# Mutating an antibody Fv against ketosteroid isomerase

The target is ketosteroid isomerase from Sphingomonadaceae: MKSARELSLASLDAVKSRQRELWLSLFADDAIVEDPVGQSPFDPAGKGHRGHEAIGRFYDMVVAQNTTFEYRIREWYACGNEVASAATFVISNAHATNQQVDLIIIHKANDEGKLTSLRAFWTFPSAD

The starting Fv, with heavy (HC) and light (LC) chains each numbered sequentially: VH: EVQLVQSGAEVKKPGASVKVSCKASGYTFTSVAIHWVRQAPGQGLEWIGYIKPKNGETTYRRKFQGRVTMTADTSTSTVYMELSSLRSEDTAVYYCARREAETYTYAFHYWGQGTLVTVSS VL: DVQVTQSPSSLSASVGDRVTITCRSSQSSNFPLAYFFNSWYLHKPGKAPQLLIYELSKRASGVPDRFSGSGSGTDFTLTISSLQPEDFATYYCQQGYDNQRTFGQGTKVEIK

Computed backbone of the complex, before any changes:
Amino acid sequence: MKSARELSLASLDAVKSRQRELWLSLFADDAIVEDPVGQSPFDPAGKGHRGHEAIGRFYDMVVAQNTTFEYRIREWYACGNEVASAATFVISNAHATNQQVDLIIIHKANDEGKLTSLRAFWTFPSAD
Amino acid sequence: EVQLVQSGAEVKKPGASVKVSCKASGYTFTSVAIHWVRQAPGQGLEWIGYIKPKNGETTYRRKFQGRVTMTADTSTSTVYMELSSLRSEDTAVYYCARREAETYTYAFHYWGQGTLVTVSS
Amino acid sequence: DVQVTQSPSSLSASVGDRVTITCRSSQSSNFPLAYFFNSWYLHKPGKAPQLLIYELSKRASGVPDRFSGSGSGTDFTLTISSLQPEDFATYYCQQGYDNQRTFGQGTKVEIK
Repeated sequence: MKSARELSLASLDAVKSRQRELWLSLFADDAIVEDPVGQSPFDPAGKGHRGHEAIGRFYDMVVAQNTTFEYRIREWYACGNEVASAATFVISNAHATNQQVDLIIIHKANDEGKLTSLRAFWTFPSAD
Repeated sequence: EVQLVQSGAEVKKPGASVKVSCKASGYTFTSVAIHWVRQAPGQGLEWIGYIKPKNGETTYRRKFQGRVTMTADTSTSTVYMELSSLRSEDTAVYYCARREAETYTYAFHYWGQGTLVTVSS
Repeated sequence: DVQVTQSPSSLSASVGDRVTITCRSSQSSNFPLAYFFNSWYLHKPGKAPQLLIYELSKRASGVPDRFSGSGSGTDFTLTISSLQPEDFATYYCQQGYDNQRTFGQGTKVEIK
């Protein structure tokens, strides 16, 4: 069974390679993705993206728009079925080149080797 | 129903100050910032800044820093914008506005009715 | 400072005409999907501004479907497919970025 750490890396690698179906296959049927955690343009209600249909819509809205995505894990700790990672993302798209985002990501796995939770801690500019 | 109700028109002399109020109702007053926007005669809309009623935090457009002060009174659900050292070019209709609280947007869904401030000698 | 340049400054049109108004932002947005920051307003003398379009292309509640928004984060357009008598007004675009808001200078749509 893949650990939370292994699933975390597989998830980031699938995003880097823009493999939608591979990425979705890493998640349990009732998994939740919060990226970013809380209210944002990606999640106006701030309730997360639950299930493969909603997670797929998130992928199409965000990940599919990247022209490049690179990541670097600066530090990580795994406990039980969870891993917390301090990471740097470097993202390019039609509007920006090499935008750097520093964040904390928490991945949680189940006993079937699937992700049940992905929580990425970063924020949009304030809408206030 | 969300409402933003502003104080009445003001006539001021150059060098004076004006304080415009915006009373909020129909929502949780502390949930979103209140912004101020003005329109001088023959001119477009001009953003001034905002206040967060929850903690009193303000941000002002650089042009207005040093002349504008925004405050909030949570007991009356009212925001105030004070503009000092008035000049004739400050003659404008002043609006308060806010975003939709349940949608994370950068747009203003709700507006006050406007307050005409006239600065003349 | 972010500048938003709106064109045209004014136009004359008849009821039933298709009207197109454009905005260009000087903001080089580093944020993906900067179109979330773009909106359009209608303004008539003596009335508060009315939100028409937000997040580039979403119509606000109660706004007729003759109003549509399109474009990108830096170049965006309001289209009125068939101008109605109540649509003669001044139109403003807005871009929100960071904790700032910037309006275009406005487009006055007048009856021909």

All structures and outcomes here are computed predictions, and none has been tested experimentally.

## Trial 1: HC Tyr104Phe

HC Tyr104Phe is predicted to impair binding, so the starting design remains the template. In CDR-H3, the tyrosine lies against target Gln39, Ser40, Pro41 and Ala127 and hydrogen-bonds to the Pro125 backbone. Phenylalanine lacks the hydroxyl, which may help anchor the loop, but the mutant complex is too uncertain for its contacts to be interpreted.

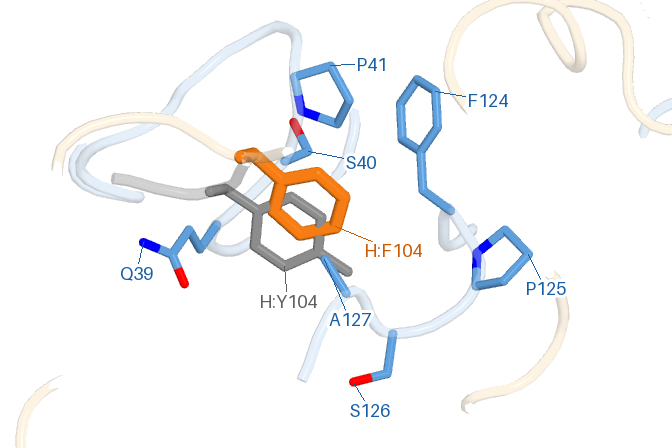
HC Tyr104Phe, with the old side chain gray, the new one orange, and target residues including Gln39, Pro41 and Pro125 blue. Throughout, dashed lines are the polar contacts of just the one model drawn; a bond that most other predictions lack is treated as absent in the text.

## Trial 2: LC Tyr97His

LC Tyr97His is predicted to be tolerated without benefit, and the template is unchanged. Neither side chain at this CDR-L3 position touches the target consistently. Nearby, hydrogen bonds form to the backbone of target Ser126 and Asp128 while one to Ala127 disappears, with no apparent net effect.

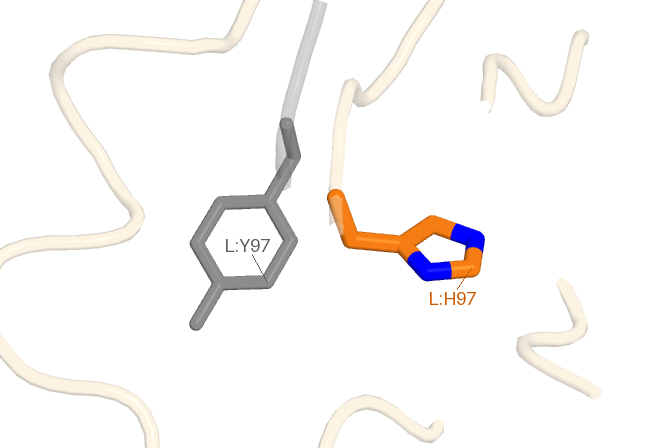
LC Tyr97His, with no target residue close enough to show.

## Trial 3: HC Tyr50Trp

With HC Tyr50Trp the modelled interface improves, and this variant becomes the template. The CDR-H2 tyrosine rests against target Asp128, whereas tryptophan has no stable target contact in this model. Elsewhere, LC Leu33 gains packing against target Trp122. The effect may be indirect, as the local contacts do not explain it.

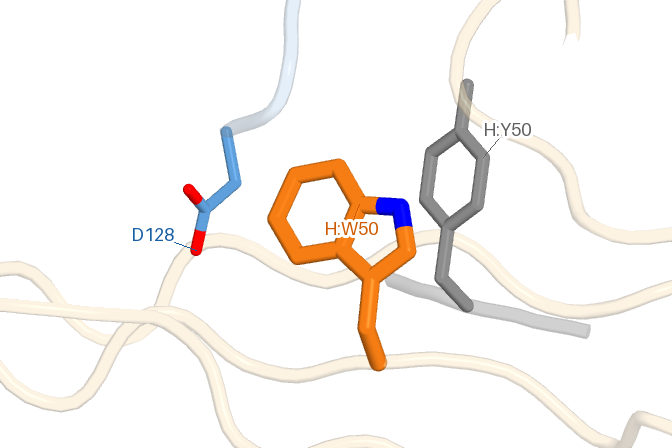
HC Tyr50Trp beside target Asp128.

## Trial 4: LC Leu33Trp

The LC Leu33Trp variant is predicted to bind far better and is carried forward. Leucine in CDR-L1 already touches target Phe42, Trp122 and Phe124. Tryptophan keeps these partners and reaches Ile91 and Val101 on the target's strands. A broad aromatic ring probably covers this hydrophobic patch more completely than leucine can.

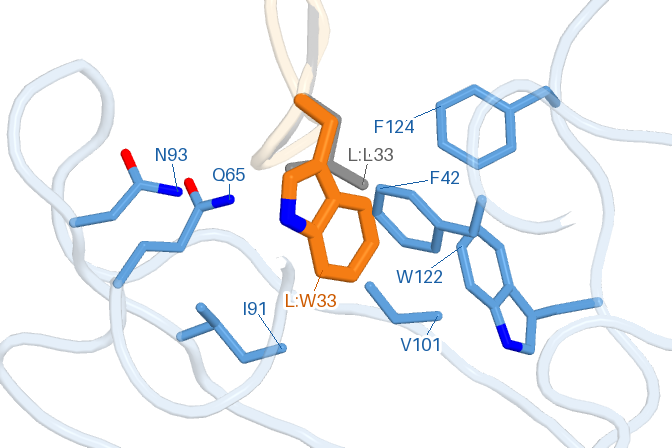
LC Leu33Trp among target residues including Phe42, Ile91, Val101, Trp122 and Phe124.

## Trial 5: HC Thr103Leu/LC Ser29Thr/LC Tyr97His

The combination HC Thr103Leu/LC Ser29Thr/LC Tyr97His is predicted to be advantageous, and all three mutations enter the template. Before and after, HC residue 103 only grazes target Pro44, and LC residue 29 only grazes target Gln99. LC Tyr97, which by now packs against target Pro125, gives way to a histidine that merely brushes Pro125 and Ser126.

The new contacts come from neighbours: LC Asn30 meets target Gln100, and LC Asp98 packs against target Pro125 and hydrogen-bonds to the Ser126 backbone. The loops may settle differently, but no single mutation can be credited, and Tyr97His alone was neutral in the starting design.

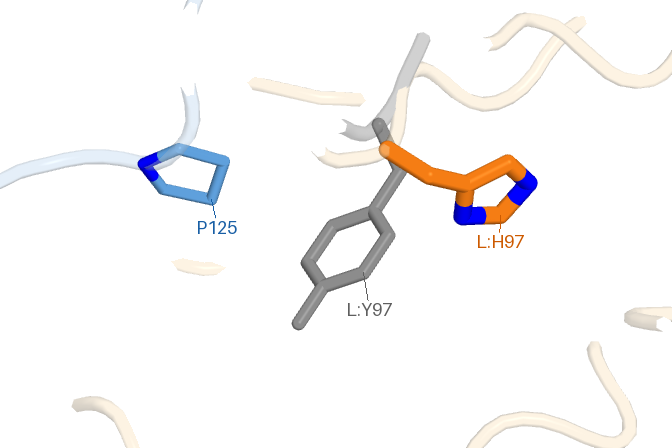
LC Tyr97His beside target Pro125.

## Trial 6: HC Tyr104Arg

HC Tyr104Arg is predicted to be severely damaging and is discarded. The template's tyrosine spans target Gln39, Ser40, Pro41, Pro44 and Ala127, and hydrogen-bonds to the Ala127 backbone. Arginine offers only a hydrogen bond to the target Phe124 backbone, and LC contacts with target Gln100 and His95 are also lost, despite some new packing elsewhere. A flexible, charged chain seems a poor substitute for a flat ring against this proline-rich surface.

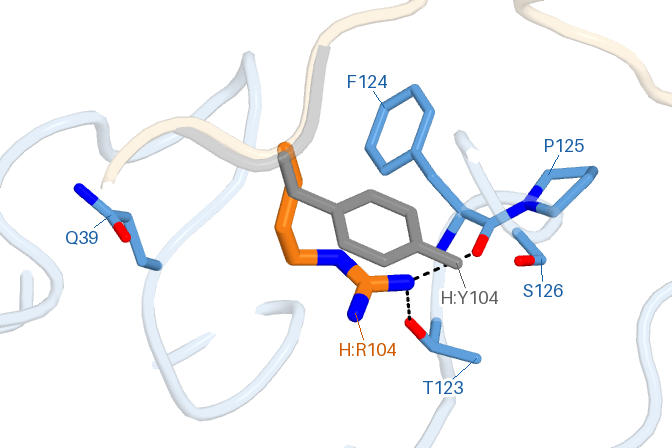
HC Tyr104Arg, with the old binder overlaid on the new pose, near target Gln39 and Thr123 to Ser126.

## Trial 7: LC Leu56Ile

The modelled interface deteriorates sharply with LC Leu56Ile, so leucine stays. This CDR-L2 leucine sits against target His95, which isoleucine scarcely reaches. Although the LC gains contacts elsewhere, HC Trp50 and Lys52 lose polar bonds to target Asp128, and HC Tyr104 loses its hydrogen bond to target Ala127. Branching closer to the backbone may shift how the whole Fv sits.

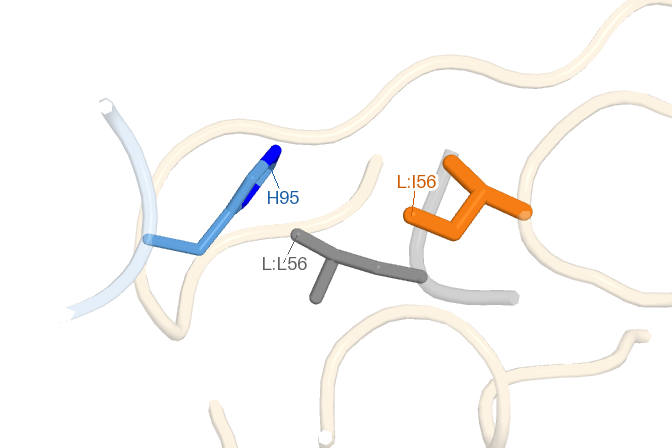
LC Leu56Ile beside target His95.

## Trial 8: HC His35Leu

HC His35Leu leaves predicted binding about the same and is not retained. The CDR-H1 histidine only skims target Ala127 and Asp128, and leucine makes no lasting contact. The salt bridge from HC Lys52 to target Asp128 disappears and contacts around target Ser126 and Ala127 rearrange, suggesting that this end of the target can be held in several ways.

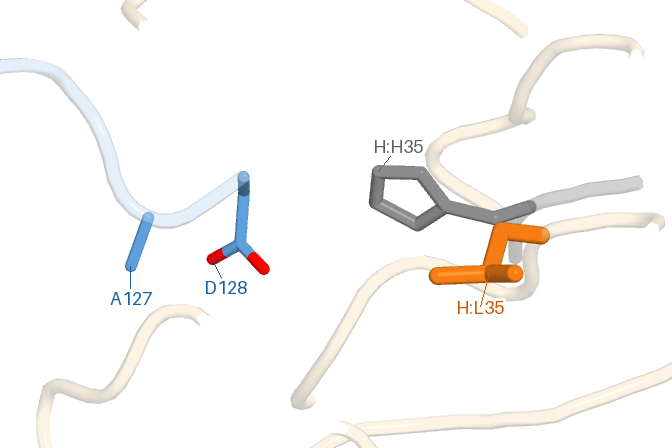
HC His35Leu near target Ala127 and Asp128.

## Trial 9: LC Trp33Phe

LC Trp33Phe is predicted to be tolerated, and the template keeps tryptophan. Phenylalanine retains the packing against target Phe42, Ile91, Trp122 and Phe124. It misses target Val101, but LC Phe31 takes up that contact, so a smaller aromatic ring appears sufficient.

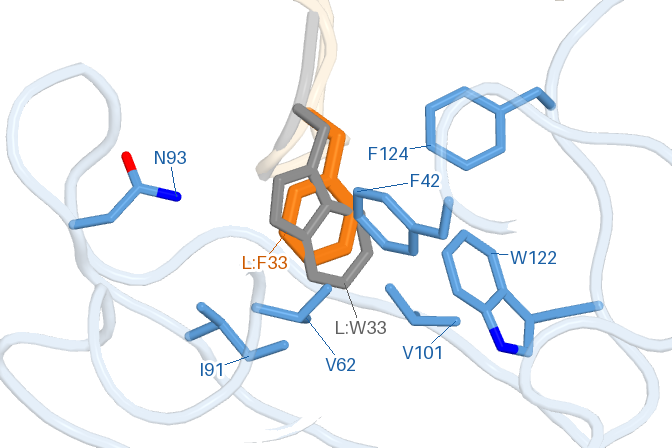
LC Trp33Phe among target residues including Phe42, Ile91, Val101, Trp122 and Phe124.

## Trial 10: HC Ala33Arg

The HC Ala33Arg variant is predicted to bind about as well as the template, which stays as it is. Alanine in CDR-H1 hardly reaches target Asp128, while arginine packs against it and adds a backbone-mediated hydrogen bond. However, HC Trp50 and Lys52 lose contacts with that same aspartate, so arginine seems simply to replace existing partners.

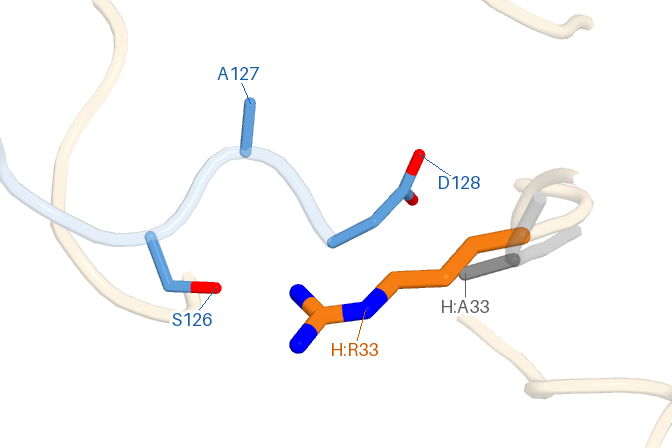
HC Ala33Arg near target Ser126, Ala127 and Asp128.

## Trial 11: LC Tyr35Asp

LC Tyr35Asp is predicted to impair binding and is dropped. Both side chains at this CDR-L1 position contact target His95, so the difference may lie in the quality of that contact. Tyrosine offers the histidine a broad ring, whereas aspartate is small and its charge is costly to shield from water.

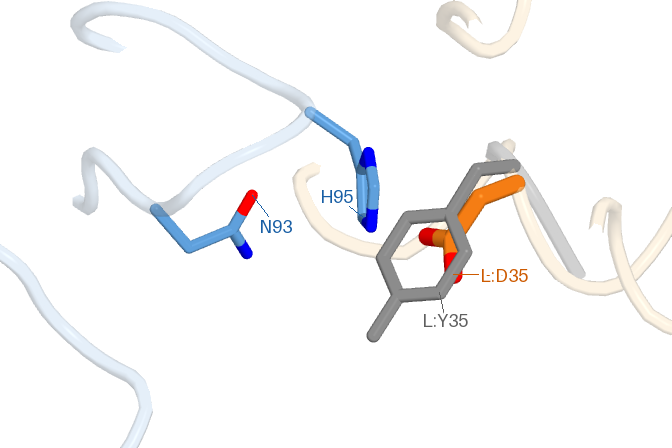
LC Tyr35Asp near target Asn93 and His95.

## Trial 12: LC Trp33Tyr

With LC Trp33Tyr the modelled interface is about as good as before, and tryptophan remains. Like phenylalanine, tyrosine covers target Phe42, Ile91, Trp122 and Phe124 and leaves Val101 to LC Phe31. All three aromatic residues reach target Ile91, which leucine does not, and this may underlie their advantage.

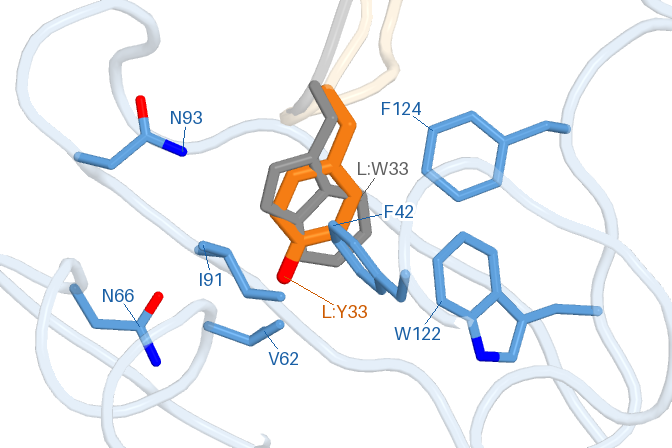
LC Trp33Tyr among target residues including Phe42, Ile91, Trp122 and Phe124.

## Trial 13: HC Thr105Gln

HC Thr105Gln is predicted to be neutral and is not adopted. Both residues make only glancing contact with target Ala127, and no other contacts change. Although it lies between two interface tyrosines in CDR-H3, this side chain appears to contribute little.

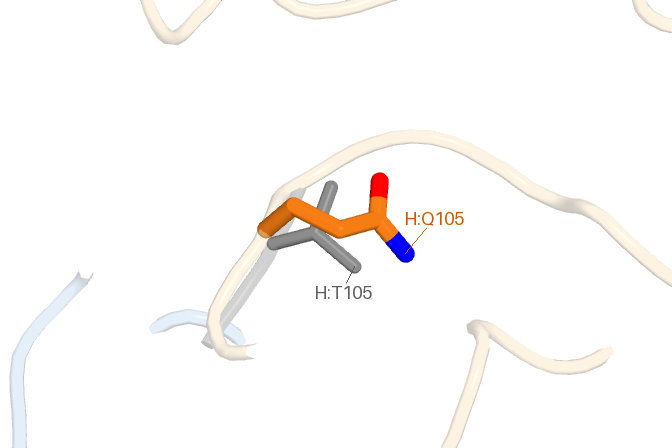
HC Thr105Gln, with no target residue close enough to show.

## Trial 14: HC Tyr106Phe

The HC Tyr106Phe variant is predicted to bind worse, so the template keeps this CDR-H3 tyrosine. Phenylalanine still lies against target Pro125 and Ala127 and adds Ser126, but the hydrogen bond to the Pro125 backbone is gone. LC Asn99 also loses its backbone bond to target Ser126. The hydroxyl probably holds this target segment in a way that packing alone cannot.

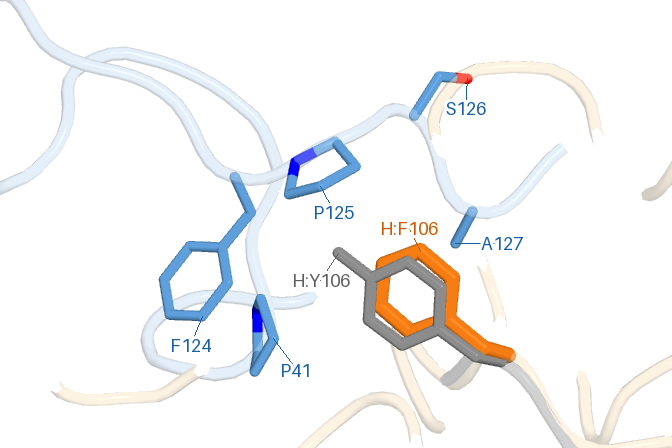
HC Tyr106Phe near target Pro41 and Phe124 to Ala127.

## Trial 15: HC Trp50Asp

HC Trp50Asp is predicted to be tolerated, leaving the template unchanged. In the current template, tryptophan packs against target Asp128 and hydrogen-bonds to its backbone. Aspartate scarcely touches it, and the HC Lys52 salt bridge is lost too. The contacts do not explain why this costs so little when tryptophan earlier outperformed tyrosine.

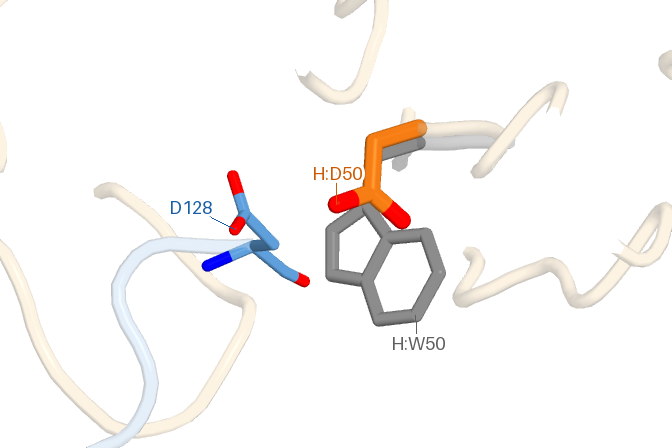
HC Trp50Asp beside target Asp128.

## The final design

The best design is the template from trial 5, carrying HC Tyr50Trp/Thr103Leu and LC Ser29Thr/Leu33Trp/Tyr97His. It is predicted to bind far better than the start, with a confidently modelled interface.

Its sequence is: VH: EVQLVQSGAEVKKPGASVKVSCKASGYTFTSVAIHWVRQAPGQGLEWIGWIKPKNGETTYRRKFQGRVTMTADTSTSTVYMELSSLRSEDTAVYYCARREAELYTYAFHYWGQGTLVTVSS VL: DVQVTQSPSSLSASVGDRVTITCRSSQSTNFPWAYFFNSWYLHKPGKAPQLLIYELSKRASGVPDRFSGSGSGTDFTLTISSLQPEDFATYYCQQGHDNQRTFGQGTKVEIK

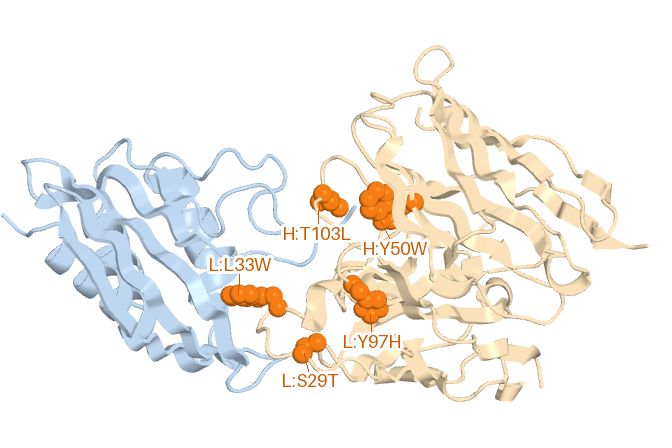
The final complex, with the target pale blue, the binder pale orange, and side chains that differ from the start as orange spheres.

## What this target wants from a binder

The predictions favor an aromatic residue at LC 33, against the hydrophobic patch of target Phe42, Ile91, Trp122 and Phe124. Tryptophan, phenylalanine and tyrosine serve about equally. They also favor tyrosine at HC 104 and 106, combining ring packing with hydrogen bonds to the target backbone from Pro125 to Ala127. Around target His95, they favor LC Tyr35 and Leu56.

HC positions 33, 35 and 50, near target Asp128, each tolerate a very different side chain in the final template, and HC 105 accepts glutamine. The changes to avoid, according to the models, are removing either CDR-H3 tyrosine hydroxyl at 104 or 106, replacing the ring at HC 104 or LC 35 with a charged side chain, and placing isoleucine at LC 56. Even conservative substitutions can impair predicted binding where a hydroxyl or a precise shape appears to matter.